User: A tryptophan lies in a helix at one site on 1-pyrroline-5-carboxylate dehydrogenase from Gammaproteobacteria, and a nanobody is being designed against that site. The target sequence may be just one domain of the enzyme.

Target: MIKQIFSVDLYIRIYANKYIIRDITNPAAPEQTFESPDAFTTERLLVGRFSVGESVLKNAIKVFCSKKWLTPSPRVLIQPMDMTEGGLSEVEDRLFRELALGAGARKVVIWVGKELSVIEAQEKLDTKG

Starting nanobody: EVQLVESGGGLVQPGGSLRLSCAASGGTVSIYDIGWFRQAPGKEREFVAAIFSDPNTRAYADSVKGRFTISADNSKNTAYLQMNSLKPEDTAVYYCAKIEDYKLSDWGQGTLVTVSS

Folding the sequences together gives this model.
Amino acid sequence: MIKQIFSVDLYIRIYANKYIIRDITNPAAPEQTFESPDAFTTERLLVGRFSVGESVLKNAIKVFCSKKWLTPSPRVLIQPMDMTEGGLSEVEDRLFRELALGAGARKVVIWVGKELSVIEAQEKLDTKG
Amino acid sequence: EVQLVESGGGLVQPGGSLRLSCAASGGTVSIYDIGWFRQAPGKEREFVAAIFSDPNTRAYADSVKGRFTISADNSKNTAYLQMNSLKPEDTAVYYCAKIEDYKLSDWGQGTLVTVSS
Repeated sequence: MIKQIFSVDLYIRIYANKYIIRDITNPAAPEQTFESPDAFTTERLLVGRFSVGESVLKNAIKVFCSKKWLTPSPRVLIQPMDMTEGGLSEVEDRLFRELALGAGARKVVIWVGKELSVIEAQEKLDTKG
Repeated sequence: EVQLVESGGGLVQPGGSLRLSCAASGGTVSIYDIGWFRQAPGKEREFVAAIFSDPNTRAYADSVKGRFTISADNSKNTAYLQMNSLKPEDTAVYYCAKIEDYKLSDWGQGTLVTVSS
């Protein structure tokens, strides 16, 4: 179908100074790890150096979109894997949304909780909001 | 204008190591924003690893994470892929290419890695 060849769905787990990303459009695809030797994690914020975190994520998206023969327009599910005690503040939620949008996403869903299966991640992206 | 040339492939036993090189010449003299890809017979080309300089970013496919290490020596215009703990599943022709915003470009000719007893 035309929609399938024009879209990419990414499940992005954020750890200290790295992203682990899965293309959940293709459930059989392996995960890929993107490391940032120039730290974006600070003592108090998982993505404390926003410009570094955004640019690393932009590079990561190039890897997924460079494999596609059509326009990459990813929907992304962002899951911070650290520094979430007490839940995600409104400022942090906004930060992760801006991070993903700045890196090239067309839709962003934020999830905090247990690591999701491919099917669970697809369901989150398909829900409104 | 930019030419990428892979080298360092060969026959190696399971558990062995190889280091591949991706040397750049012509055009801009920078060996960053490149990726390693591989293609086994009858299969599609797949991502292996990538290195970016700005920001400094290193990427690995899950199947090679912990076994392969990507690096670059800009003074030699060469990127390296250190492959340790090689498995028969790593048998493929390995290519390097420039990673751009919407395409992979300047592909090298490839270097064959065979992991076999």

How does the nanobody sit?

Expert: All structures and binding effects here are calculated, and only experiments could confirm them. Residues are numbered sequentially along each chain, without an antibody numbering scheme.

The binder's CDR2 loop lies against a target helix bearing Ser55, Val56, Asn59 and Val63. Binder Arg58, Tyr60 and Asp62 make backbone hydrogen bonds with target Glu35, Thr33 and Glu31, along a strand and its adjoining loop. In CDR3, Asp101 forms a salt bridge with target Lys62. Each trial makes one mutation in the template, the best design so far.

User: What does Phe52 to His, in CDR2, do?

Expert: Predicted affinity falls sharply. Phe52 packs against target Asn59 and Val63, whereas the histidine variant has no reliable docked position. A smaller, more polar ring is probably a poor partner for valine's methyl groups.

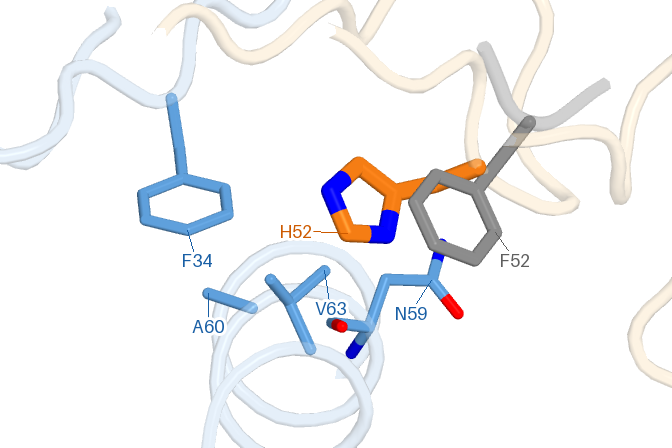
Phe52 to His, overlaid on the earlier pose, with the old side chain gray, the new one orange, and target Phe34, Asn59, Ala60 and Val63 blue. In every panel, a dashed line is a polar contact in that particular model; the text goes by what most predictions agree on, which may be fewer bonds.

User: And Ile99 to Leu, in CDR3?

Expert: This is predicted to be strongly deleterious, leaving the nanobody's placement uncertain. Ile99 only grazes target Lys62, Val63 and Ser66, which hardly explains so large an effect. Leucine branches farther from the backbone, so it may support the loop differently.

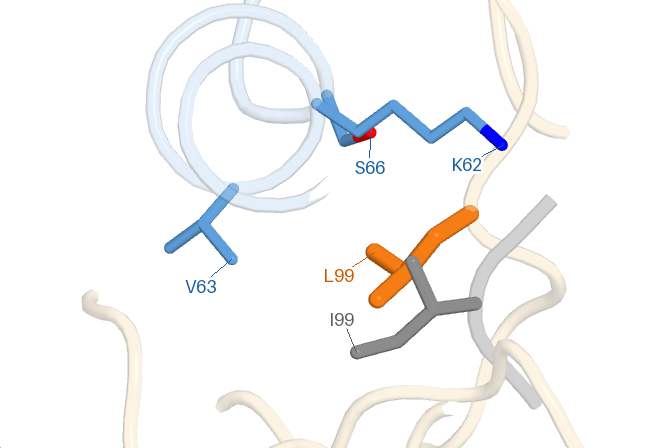
Ile99 to Leu beside target Lys62, Val63 and Ser66.

User: What about Asn56 to Ser, in CDR2?

Expert: The modelled interface deteriorates badly. Asn56 rests against Pro37 in a target loop, and with serine no convincing complex emerges. The shorter side chain may fail to reach the proline ring, or may shape CDR2 differently.

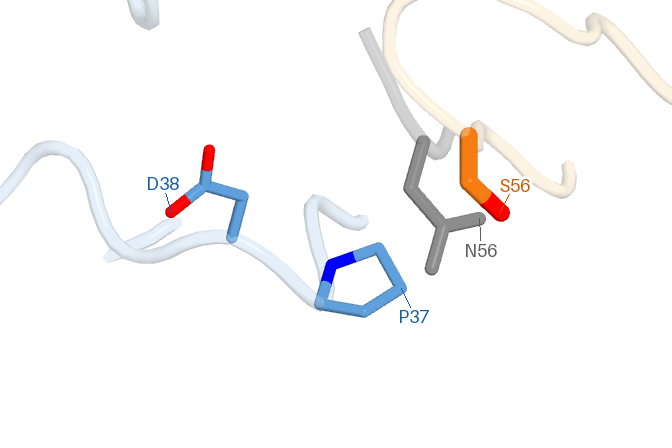
Asn56 to Ser near target Pro37 and Asp38.

User: How does its neighbour fare, with Thr57 to Val?

Expert: Predicted binding is greatly reduced, and the docking becomes unreliable. Thr57 hydrogen-bonds to target Asn59. Valine has nearly the same shape but puts a methyl in place of the hydroxyl, which suggests that the polar group matters here.

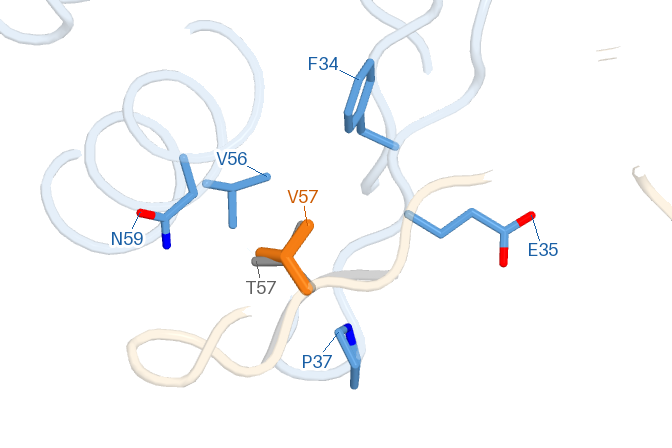
Thr57 to Val among target Phe34, Glu35, Pro37, Val56 and Asn59.

User: What happens with Phe52 to Asn?

Expert: It is expected to reduce affinity severely, with no dependable pose. A small polar amide replaces the ring lying on target Asn59 and Val63. It could hydrogen-bond in principle, but probably covers too little of the helix.

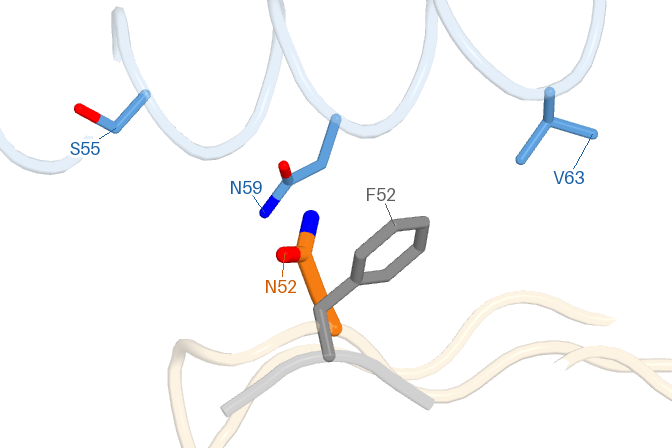
Phe52 to Asn, overlaid on the earlier pose, with target Ser55, Asn59 and Val63.

User: And Phe52 to Met?

Expert: Predicted affinity again drops steeply, and the binder cannot be placed with confidence. Methionine is hydrophobic, but it is flexible and lacks a flat face. Nonpolar character alone seems insufficient against target Asn59 and Val63.

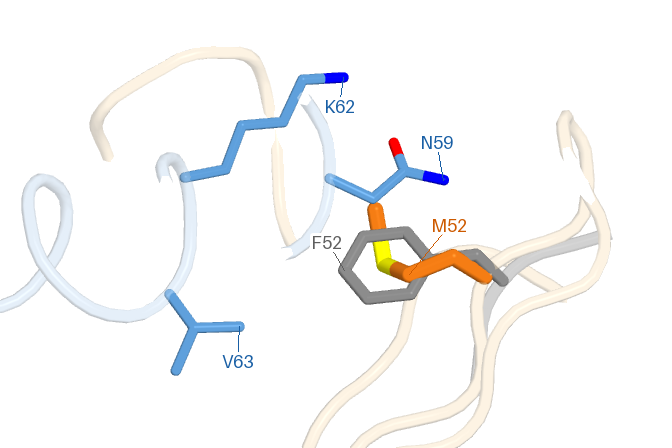
Phe52 to Met, overlaid on the earlier pose, with target Asn59, Lys62 and Val63.

User: What does Arg58 to Glu do in CDR2?

Expert: The mutation is predicted to be highly deleterious, and no trustworthy pose remains. Arg58 pairs with target Glu35 through the backbone, a bond glutamate could also make. A negative charge near Glu35 might be unwelcome, but the backbone contact itself offers no explanation.

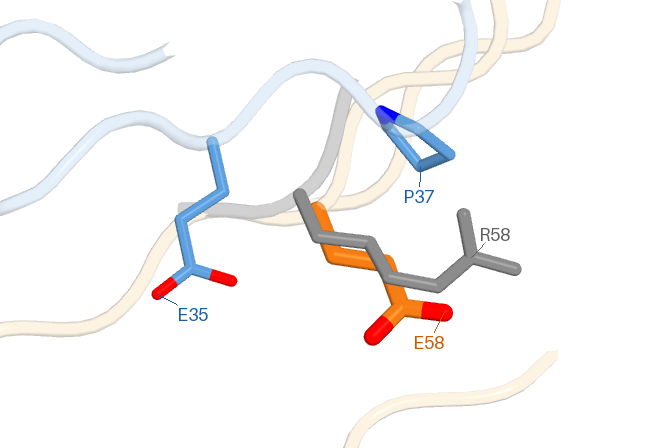
Arg58 to Glu near target Glu35 and Pro37.

User: How about Ser53 to Arg, also in CDR2?

Expert: Predicted affinity rises, and Arg53 is carried forward in the template. Neither serine nor arginine keeps a steady contact with the target, so the contacts do not explain the gain. An indirect effect on loop shape or overall charge is possible.

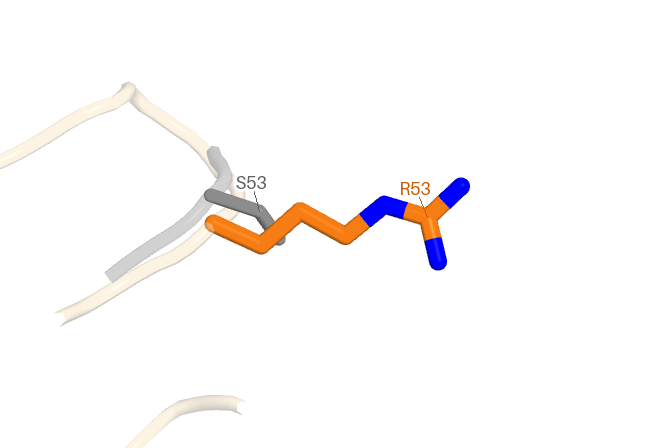
Ser53 to Arg, with no target residue close enough to draw.

User: What comes of Tyr32 to Phe, in CDR1?

Expert: Predicted binding is reduced relative to the new template, so tyrosine stays. Neither ring has a persistent target contact. The lost hydroxyl may help organize the nanobody's own loops, though that is conjecture.

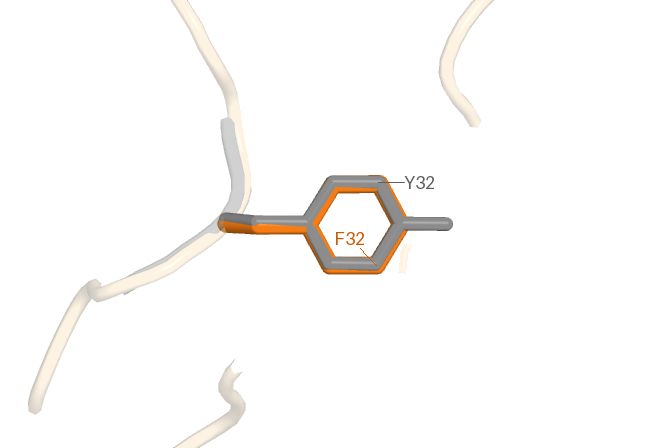
Tyr32 to Phe, with no target residue in drawing range.

User: And Phe52 to Leu?

Expert: The modelled interface deteriorates drastically, with no credible docking. Leucine is nonpolar but smaller than the ring that packs on target Asn59 and Val63. Taken with histidine, asparagine and methionine, this suggests a need for phenylalanine's combination of size, flatness and hydrophobicity.

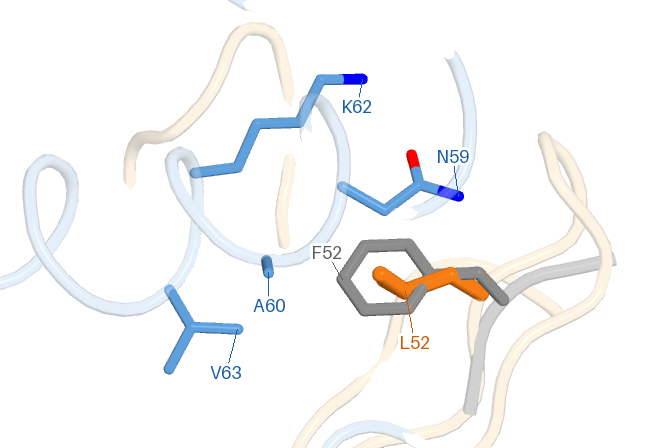
Phe52 to Leu, overlaid on the earlier pose, with target Asn59, Ala60, Lys62 and Val63.

User: What is the effect of Pro55 to Thr, in CDR2?

Expert: A large fall in affinity is predicted. Pro55 nestles against target Ser55 and Val56, while the threonine variant finds no well-defined position. Proline offers a nonpolar ring and restricts the backbone, and either property could be what threonine lacks.

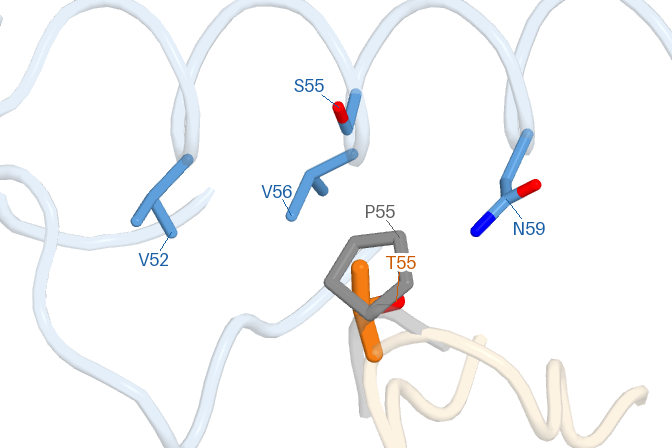
Pro55 to Thr, overlaid on the earlier pose, with target Val52, Ser55, Val56 and Asn59.

User: What about Arg58 to Lys?

Expert: This is expected to reduce affinity greatly, and the pose is again uncertain. Lysine keeps the positive charge and could keep the backbone bond to target Glu35. Charge therefore cannot account for both this result and the glutamate one, and arginine's broad guanidinium group may matter in itself.

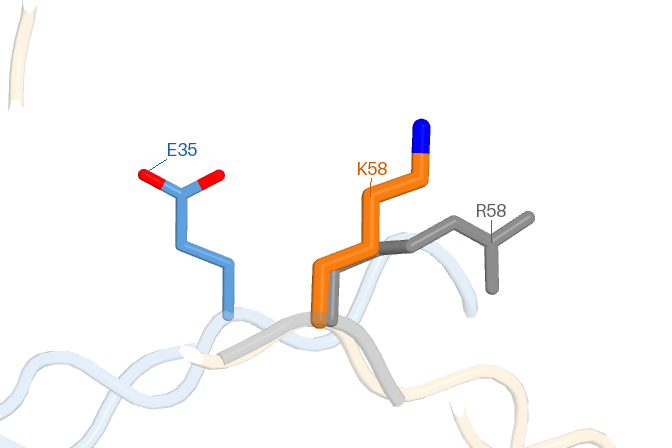
Arg58 to Lys beside target Glu35.

User: How does Leu104 to Gln, in CDR3, turn out?

Expert: It is predicted to be beneficial, and Gln104 joins Arg53 in the template. Leu104 packs on target Ser66, whereas glutamine only brushes target Trp69. The new contacts come from its neighbours: binder Glu100 gains a backbone hydrogen bond to Trp69, and Tyr102 and Lys103 pack against that tryptophan.

A polar residue at 104 may let CDR3 settle differently, trading contact with a small serine for the broad surface of an indole ring.

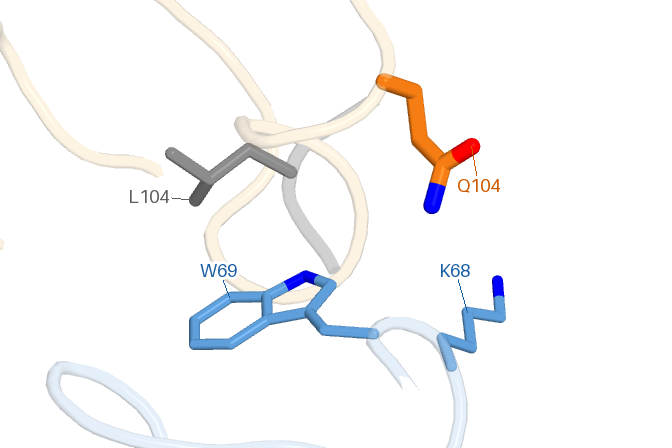
Leu104 to Gln, with the old binder overlaid on the new pose, near target Lys68 and Trp69.

User: What does Pro55 to Gly do?

Expert: Predicted affinity falls a long way. In the current template, Pro55 packs on target Ser55 and Val56 and makes a backbone hydrogen bond to Asn59. Glycine holds no steady contact.

The surroundings rearrange too. Binder Phe52 gains packing on target Phe34, and Asp54 hydrogen-bonds to target Ser55 and Asn59. However, binder Phe47 loses its packing on Val63, Asn56 on Pro37, and Ile99 on Lys62. New hydrogen bonds apparently cannot make up for this. As with threonine, the proline ring and its rigidity seem to be missed.

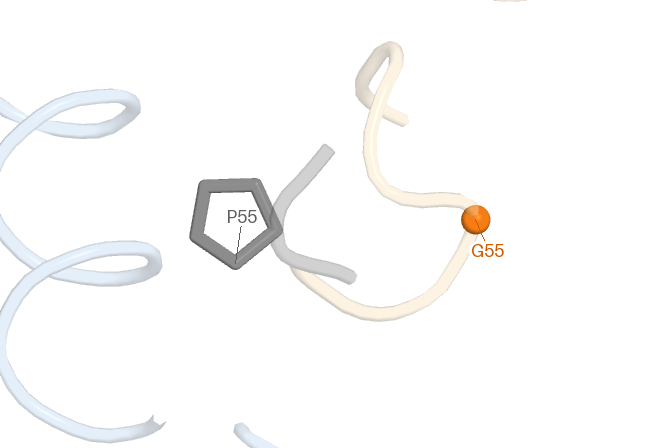
Pro55 to Gly, with the old binder overlaid on the new pose and no target residue near enough to draw.

User: And Asp54 to Glu, in CDR2?

Expert: Predicted binding is reduced. Both acids make only glancing contact with target Asn59, but the variant loses the backbone hydrogen bond from binder Glu100 to target Trp69. The extra methylene may shift the binder enough to affect CDR3, although the local contacts do not show how.

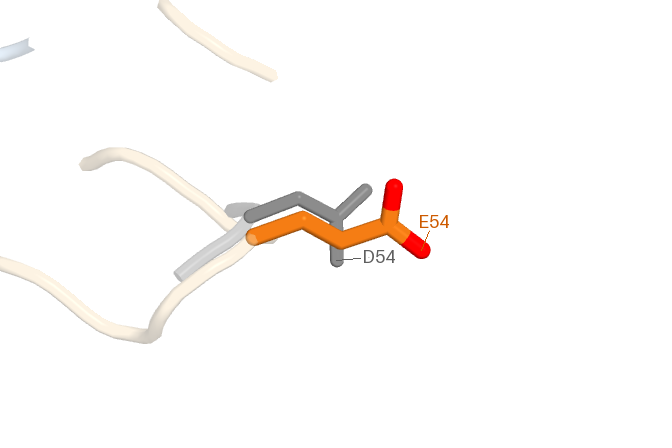
Asp54 to Glu, with no target residue close enough to show.

User: What happens with Glu100 to Tyr, in CDR3?

Expert: The modelled interface deteriorates severely, leaving no reliable arrangement of the two proteins. Glu100 bonds to target Trp69 through the backbone, so that contact alone does not explain the loss. A bulky ring may disturb the loop, or the negative charge may be useful near target Lys62 and Lys68.

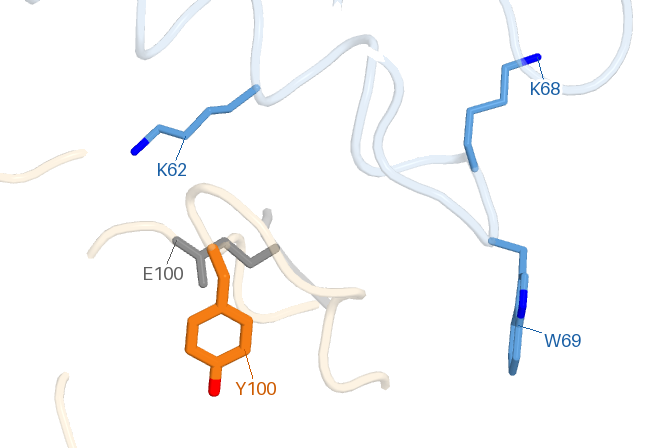
Glu100 to Tyr near target Lys62, Lys68 and Trp69.

User: How does Arg58 to Ser fare?

Expert: It is predicted to be strongly deleterious, with no convincing pose. Serine could also make the backbone bond to target Glu35, yet acidic, basic and small polar replacements all fare badly. Something particular to arginine, perhaps in supporting the binder's own structure, seems to be needed.

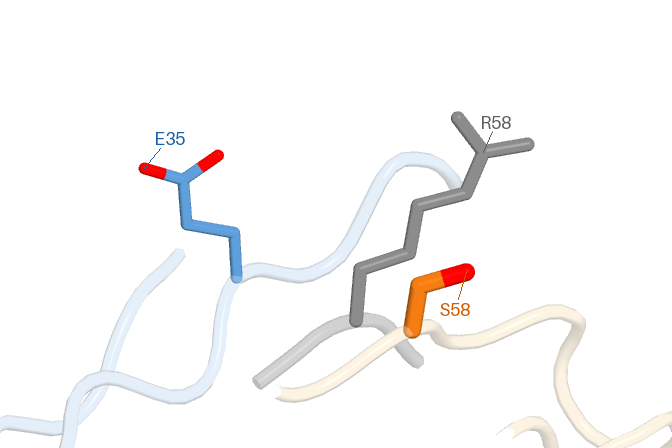
Arg58 to Ser beside target Glu35.

User: Which design comes out best overall?

Expert: The one carrying Ser53 to Arg and Leu104 to Gln. Its predicted binding is much improved over the start, although confidence in the modelled interface is only moderate.

Final nanobody: EVQLVESGGGLVQPGGSLRLSCAASGGTVSIYDIGWFRQAPGKEREFVAAIFRDPNTRAYADSVKGRFTISADNSKNTAYLQMNSLKPEDTAVYYCAKIEDYKQSDWGQGTLVTVSS

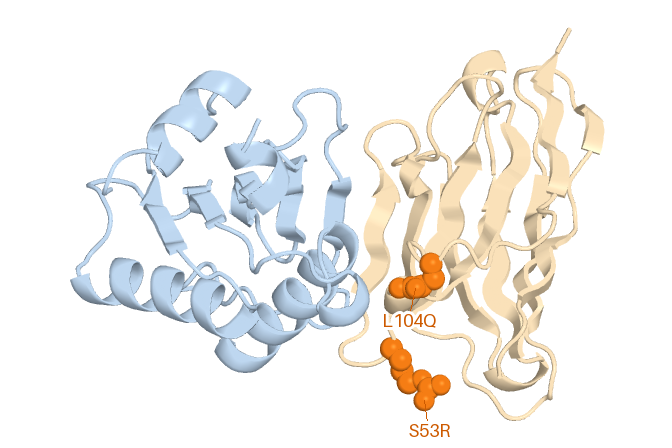
The whole final complex, with the target pale blue, the binder pale orange, and the side chains that differ from the start as orange spheres.

User: So what does this target want from a binder?

Expert: Against the target helix, the predictions favor a flat hydrophobic ring at binder position 52, on Asn59 and Val63, and a rigid proline at 55, on Ser55 and Val56. They favor threonine at 57, hydrogen-bonding to Asn59, and asparagine at 56, against Pro37. Isoleucine is preferred at 99, where it now packs on target Lys62 and Val63.

Along the target strand, the model keeps the backbone pairing from binder Arg58, Tyr60 and Asp62, with arginine preferred over every alternative tried at 58. Binder Phe47 packs on target Gln32 and Val63, and Ala59 on Phe34, though neither is tested by mutation. Also untested are the like charges of binder Asp62 near target Glu31 and binder Lys65 near target Lys18.

In CDR3, the predictions favor glutamine over leucine at 104, with Glu100, Tyr102 and Lys103 gathered around target Trp69 and Asp101 now salt-bridged to target Lys68. They also favor Arg53, Asp54 and Tyr32, despite little or no direct contact.

They argue against shrinking Phe52, loosening the loop at Pro55, removing the hydroxyl of Thr57 or putting tyrosine at 100. Even conservative swaps, such as isoleucine to leucine or arginine to lysine, can carry a large predicted cost at this site.